Substitutions in a minibinder against a TFIIB-type zinc ribbon protein

The target was a TFIIB-type zinc ribbon-containing protein from Bacteroidota: MFCPKCKAENFSEEGTVNGRSLYSCSVCGFNLTIPVLQDSENIETKREAIILHYAGYCVEDIVLLTGFELEVVEGLIEGLPAE

The starting design was a 94-residue minibinder: SKLEKAKKKLSKEIDDIADKAMKKLEKEMKKNPNFSIKDARKIIKKAMKKAKDAFYKQVPKVSEKDIEELFQFYLKLILRMVMKIFDLFLELMQ

Predicted complex (target, then binder):
Amino acid sequence: MFCPKCKAENFSEEGTVNGRSLYSCSVCGFNLTIPVLQDSENIETKREAIILHYAGYCVEDIVLLTGFELEVVEGLIEGLPAE
Amino acid sequence: SKLEKAKKKLSKEIDDIADKAMKKLEKEMKKNPNFSIKDARKIIKKAMKKAKDAFYKQVPKVSEKDIEELFQFYLKLILRMVMKIFDLFLELMQ
Repeated sequence: MFCPKCKAENFSEEGTVNGRSLYSCSVCGFNLTIPVLQDSENIETKREAIILHYAGYCVEDIVLLTGFELEVVEGLIEGLPAE
Repeated sequence: SKLEKAKKKLSKEIDDIADKAMKKLEKEMKKNPNFSIKDARKIIKKAMKKAKDAFYKQVPKVSEKDIEELFQFYLKLILRMVMKIFDLFLELMQ
């Protein structure tokens, strides 16, 4: 993912803070904790994560876009058939 | 506020990008009986490049402290855009 401050393609998941994923830019230090945790049982958000997977998004970017926890996204993807 | 103006312009521009991508998807799927998920991904990637450019047009118009809020808003907009495009792809594949 690109960094919103410096445009570098180095904005990625780095770890956790208070149980939420921390995303940061290795170039300029801009950081973001995922702003809203989605209800992991929300069917619409589950569908969004699955569609993002088939659209070619990596797990890290799906976490950022949906607000799901990493483990939730990984569990959803693991059970899916190949293209 | 400057932040709210930037959000409004970004939303409009991304909606226009989504509409154009959906029209292109319809045209190409009608022309190509072998249109696949890989072709849909290409359309989405091009829309995402345009959306990224639209975002960066707004960054200088807001304060540094507001960049986080503008980016979070952008993430919601591109999620909606990608869902619209891919949902149309799935619908036309039926």

All structures and binding outcomes described here were computed, not measured.

The site had two adjoining parts. On the target's loops and strands, Phe2, Pro4, Phe30 and Leu32 met binder residues including Phe55, Tyr56, Glu68 and Phe71. A mostly helical patch, with target Glu48, Ile51, Leu52, Tyr54, Ala55, Tyr57 and Leu65, met the start of the binder's second helix and the later turns of its third. Each candidate was made from the running best, initially the starting design, and compared with it.

Model output for E68W was greatly impaired binding to the target. Binder Glu68, in the third helix, had rested against target Phe30 and Leu32. The candidate could not be placed reliably, perhaps because the large indole did not fit against that strand.

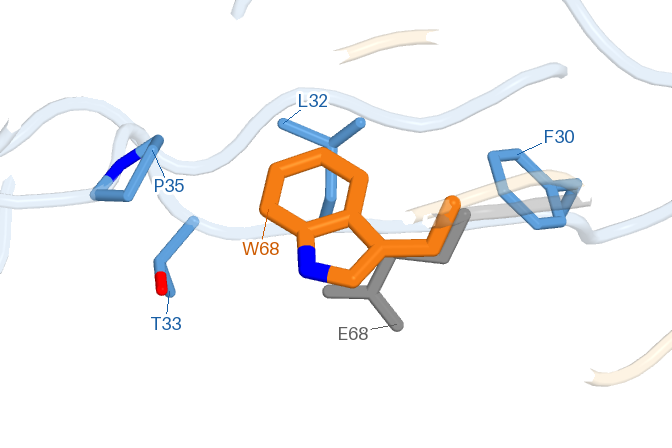
E68W with target Phe30 and Leu32, showing the old side chain in gray, the new one in orange and target residues in blue. These views use one predicted model apiece and draw its polar contacts as dashes; the description keeps to bonds found in a majority of the models.

With F55I, the predicted association seemed to hold. In the binder's second helix, Phe55 had touched target Phe2 and Pro4, whereas isoleucine reached only Phe2. Binder Ile67 gained target Phe30, among other shifts that may have compensated. The substitution was not kept.

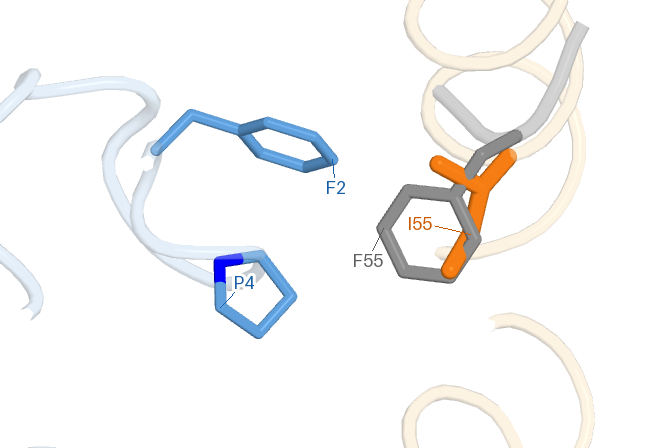
F55I beside target Phe2 and Pro4.

For R41S, the computed call was far worse. Binder Arg41, in the second helix, had hydrogen-bonded to the backbone of target Tyr54, lain against Ala55 and formed a salt bridge with Glu83. Serine was probably too short to reach these partners, and no dependable complex emerged.

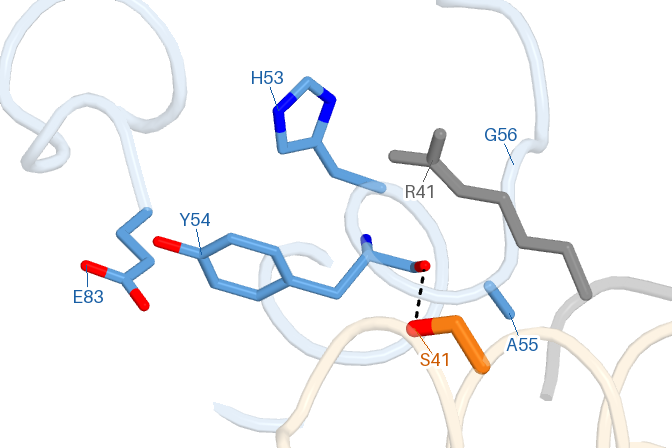
R41S with target Tyr54, Ala55 and Glu83.

Against the running best, K52M+Y56V+F71L lost heavily on predicted affinity. All three original binder residues had touched target Phe2. Lys52 had also paired with target Glu9, while Tyr56 and Phe71 covered target Pro4. Removing two rings may have hollowed out this cluster, but the binding position was uncertain and no single substitution could be blamed.

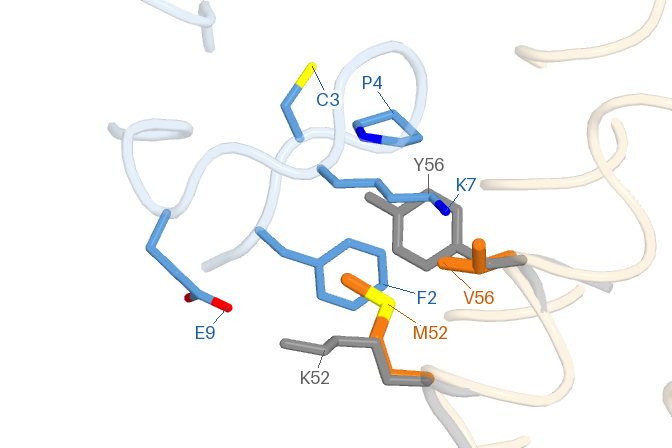
Y56V and K52M laid onto the earlier design's pose, with target Phe2, Pro4, Lys7 and Glu9.

What happened to modelled binding with M83N was that it fell sharply. Binder Met83, in the third helix, had lain across target Glu48, Ile51 and Leu52. Short, polar asparagine was probably a poor replacement for that flexible, nonpolar chain, and the candidate found no convincing placement.

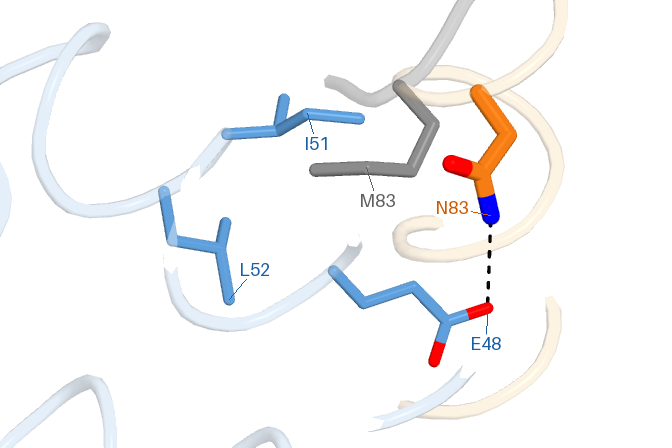
M83N near target Glu48, Ile51 and Leu52.

Model output for L79H showed severely impaired binding. Binder Leu79, a turn before Met83, had contacted target Glu48 and Leu52. A short, rigid ring may have fitted badly there, though there was no trustworthy structure to confirm it.

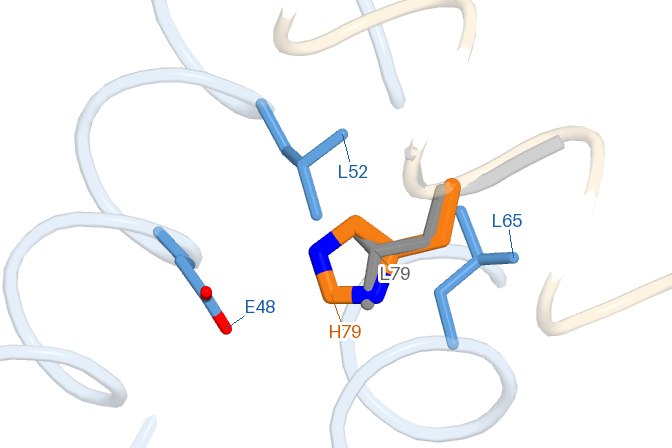
L79H with target Glu48, Leu52 and Leu65.

With I78Y, the computed association seemed to deteriorate greatly. Ile78, in the binder's third helix, had made a hydrophobic contact with target Leu65. The candidate had no well-defined bound position, possibly because the longer phenol crowded the interface.

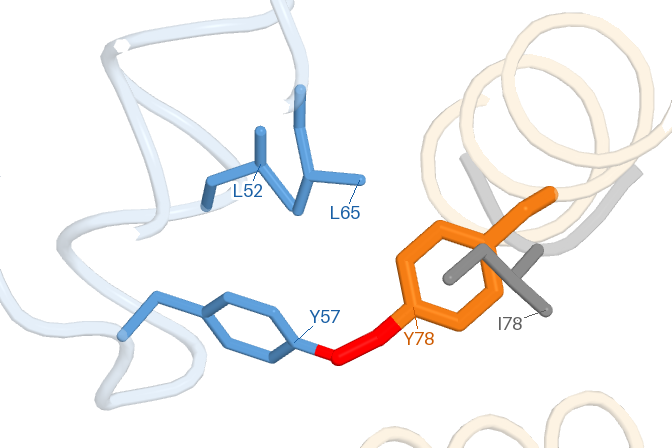
I78Y beside target Leu52, Tyr57 and Leu65.

M83Y drew a predicted call of far worse. No credible arrangement replaced the packing of binder Met83 against target Glu48, Ile51 and Leu52. Together with the asparagine result, this suggested that the spot needed methionine's pliable, nonpolar shape, which extra bulk could not replace.

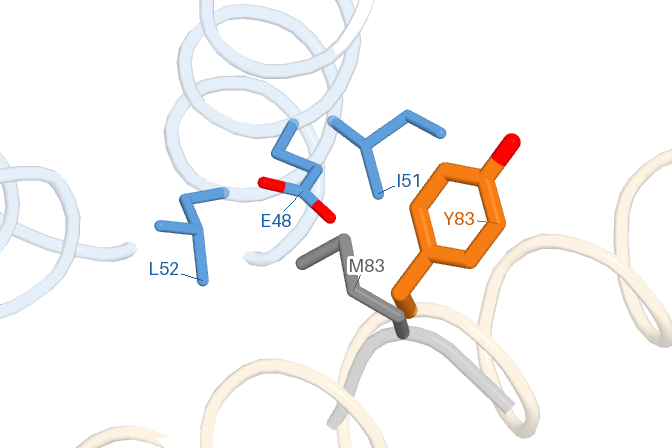
M83Y with target Glu48, Ile51 and Leu52.

Against the running best, Q72F lost by a wide margin on expected affinity. Binder Gln72, in the third helix, had touched target Leu32 and Pro35. Its amide may have suited the polar backbone of that strand better than a phenyl ring, but the new contacts could not be established.

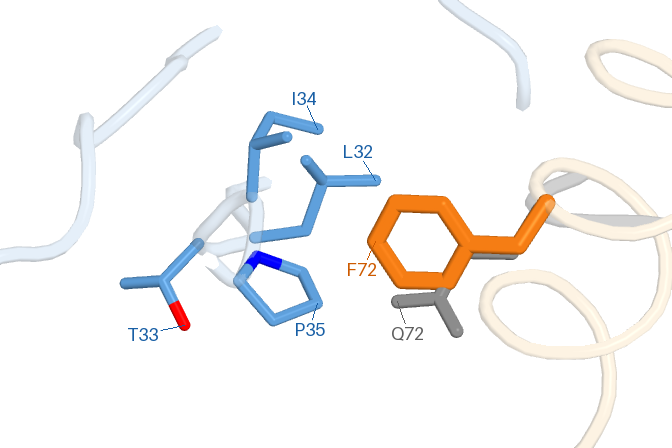
Q72F near target Leu32, Thr33 and Pro35.

With R41K, predicted binding went down steeply. Lysine preserved the charge of binder Arg41 yet gave no reliable complex. Charge alone was apparently insufficient, and the geometry of the hydrogen bond to the target's Tyr54 backbone may have mattered more. The starting design remained the running best.

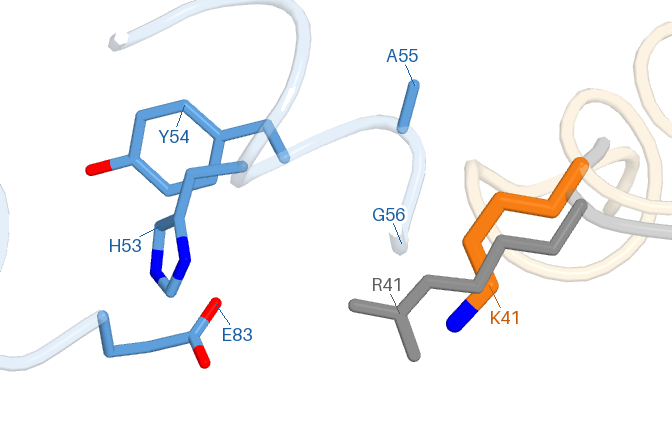
R41K beside target Tyr54, Ala55 and Glu83.

Model output for V59I+F71Y+V82T was greatly improved binding. In the binder's third helix, Tyr71 kept the ring contacts with target Phe2, Pro4 and Leu32, gave up Phe11 and added a hydrogen bond to the Phe2 backbone. Binder Thr82 retained valine's contact with target Tyr57, hydrogen-bonded to it and also reached Leu52. Binder residue 59, in the second helix, only grazed target Pro4 before and after.

Adding hydroxyls with partners while largely preserving shape was a plausible source of the gain, although none of the substitutions was tested alone. All three were carried forward.

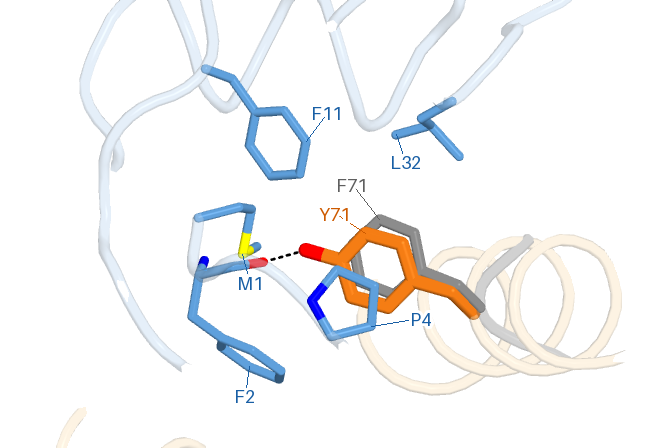
F71Y with target Phe2, Pro4, Phe11 and Leu32.

With K52A+E68D+L75Y, the modelled association seemed to deteriorate badly. In the new running best, binder Lys52 had touched target Phe2, binder Glu68 had hydrogen-bonded to target Thr33, and binder Leu75 had nestled against target Leu64 and Leu65. Aspartate may have fallen short, or tyrosine may have crowded the leucines. The candidate could not be positioned with confidence, and the effects could not be separated.

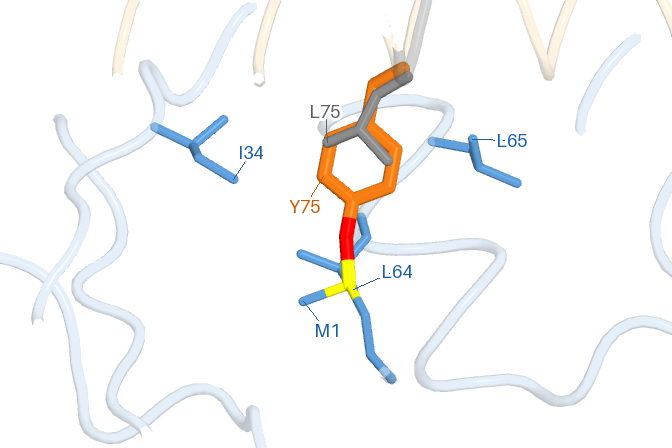
L75Y among target Met1, Ile34, Leu64 and Leu65.

For K52E, the computed call was no real difference. Unlike lysine, Glu52 in the binder's second helix made no lasting target contact. Binder Phe55 and Tyr71 also lost hold of target Phe2, including the Tyr71 hydrogen bond, while binder Ile44 gained target Tyr57. The contacts did not explain why these losses cost so little. Lysine stayed.

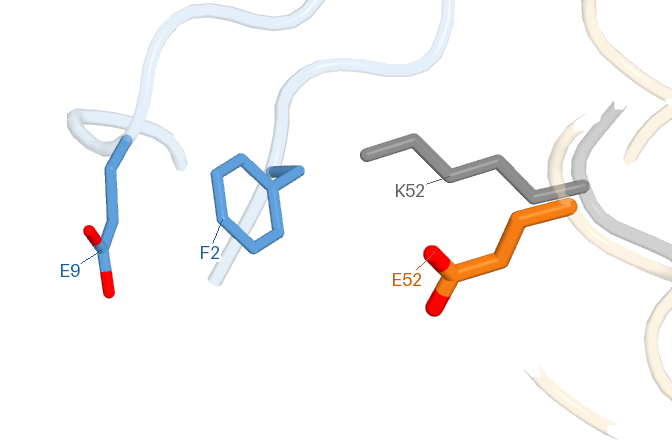
K52E near target Phe2 and Glu9.

Against the running best, L79F lost heavily on computed affinity. Binder Phe79 kept leucine's contacts with target Glu48 and Leu52 and added Leu65, so the contacts alone did not account for the loss. As with histidine, a rigid ring may have been awkward in this space.

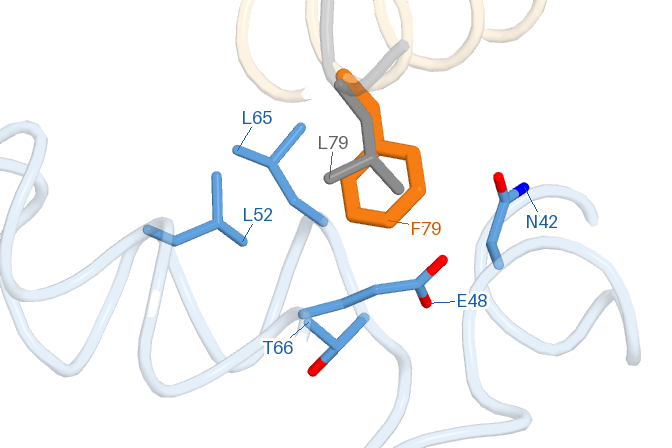
L79F with target Glu48, Leu52 and Leu65.

What happened to predicted binding with Y56F was that it went up. In the binder's second helix, the ring still lay against target Phe2, Pro4 and Lys7, but the hydrogen bond to the Cys3 backbone was gone. That bond may not have repaid the cost of taking the hydroxyl out of water. Phe56 joined the running best.

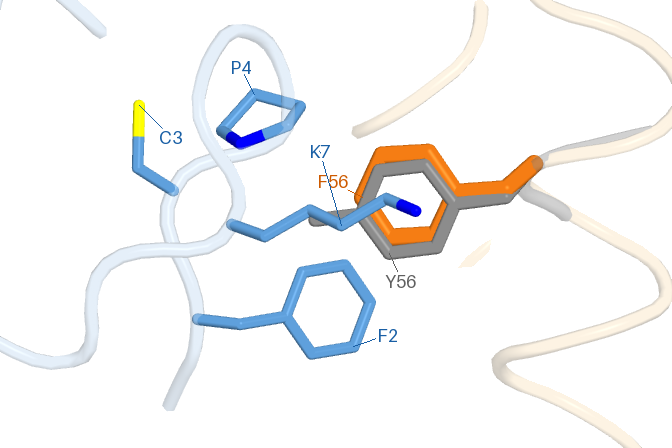
Y56F beside target Phe2, Cys3, Pro4 and Lys7.

Model output for R41Q showed essentially unaltered binding. Binder Gln41 reproduced arginine's hydrogen bond to the target's Tyr54 backbone and its contacts with Ala55 and Gly56. The running best had no salt bridge to target Glu83 to lose. A long side chain with a planar hydrogen-bond donor may have supplied what serine and lysine lacked, though those were tested on the starting design. Arginine was retained.

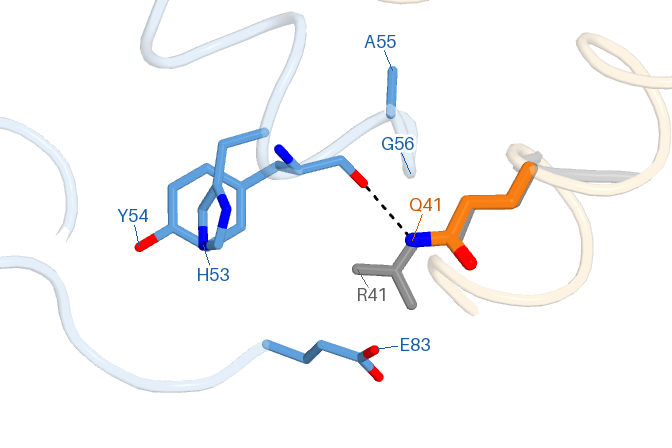
R41Q with target Tyr54, Ala55, Gly56 and Glu83.

With E68F, the predicted association seemed to deteriorate. Binder Phe68 still touched target Leu32 but could not make glutamate's hydrogen bonds to the backbone and side chain of Thr33. That loss probably outweighed a regained contact between binder Tyr71 and target Phe11, and it agreed with the poor result for tryptophan.

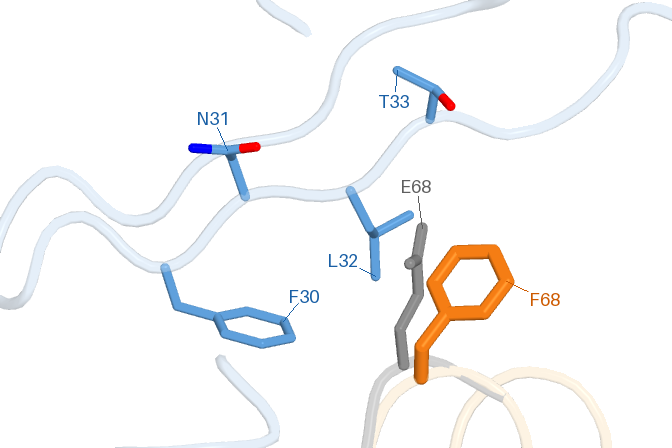
E68F near target Phe30, Leu32 and Thr33.

I37E drew a computed call of worse. In the binder's second helix, Glu37 touched target Tyr54 as isoleucine had, but a carboxylate was probably a poorer partner for the ring. Farther away, binder Glu68 and Gln72 lost their bonds to the target's Thr33 backbone, which may have contributed.

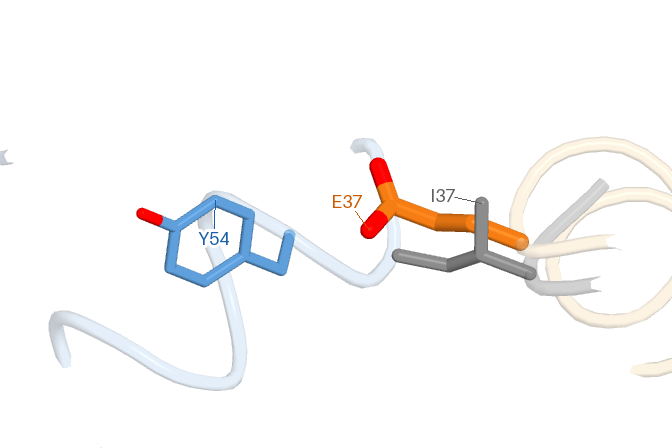
I37E beside target Tyr54.

Against the running best, L79R won on predicted affinity. Where leucine had simply rested on target Glu48 and Leu52, binder Arg79 formed a salt bridge with Glu48, lay against Leu65 and hydrogen-bonded to its backbone. A flexible chain with a charged tip apparently satisfied polar groups that histidine and phenylalanine had not. The substitution was kept.

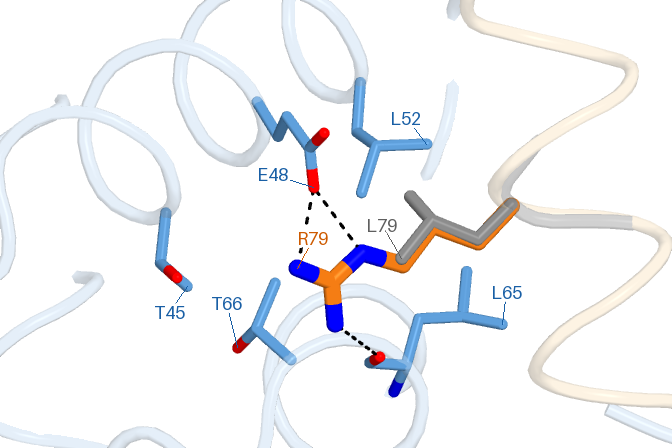
L79R with target Glu48, Leu52 and Leu65.

The overall best design carried Y56F+V59I+F71Y+L79R+V82T and was predicted, with a confidently modelled interface, to bind far better than the start: SKLEKAKKKLSKEIDDIADKAMKKLEKEMKKNPNFSIKDARKIIKKAMKKAKDAFFKQIPKVSEKDIEELYQFYLKLIRRMTMKIFDLFLELMQ

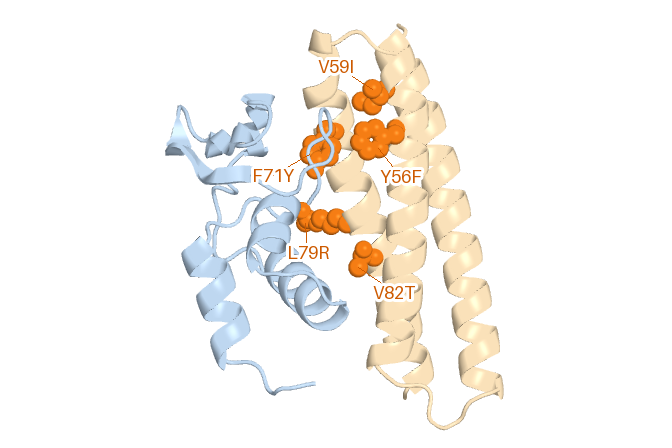
The final complex, with the target pale blue, the binder pale orange and side chains that differ from the start as orange spheres.

Around target Phe2 and Pro4, the predictions favored a hydrophobic cluster with phenylalanine at binder position 56 and tyrosine at 71, while position 55 tolerated isoleucine and 52 tolerated charge reversal. Along the target's Leu32 and Thr33, they favored binder Glu68 and Gln72, polar side chains long enough to hydrogen-bond to the strand.

On the helical patch, they favored nonpolar binder Ile37, Ile78 and Met83, arginine or glutamine at 41 for the target's Tyr54 backbone, and arginine at 79 for target Glu48. Binder Thr82 suited target Tyr57, although its support, like that for Tyr71, came from a combined substitution. The changes to avoid, on these predictions, were aromatic rings at binder positions 68, 72, 78, 79 and 83, serine or lysine at 41, asparagine at 83 and glutamate at 37.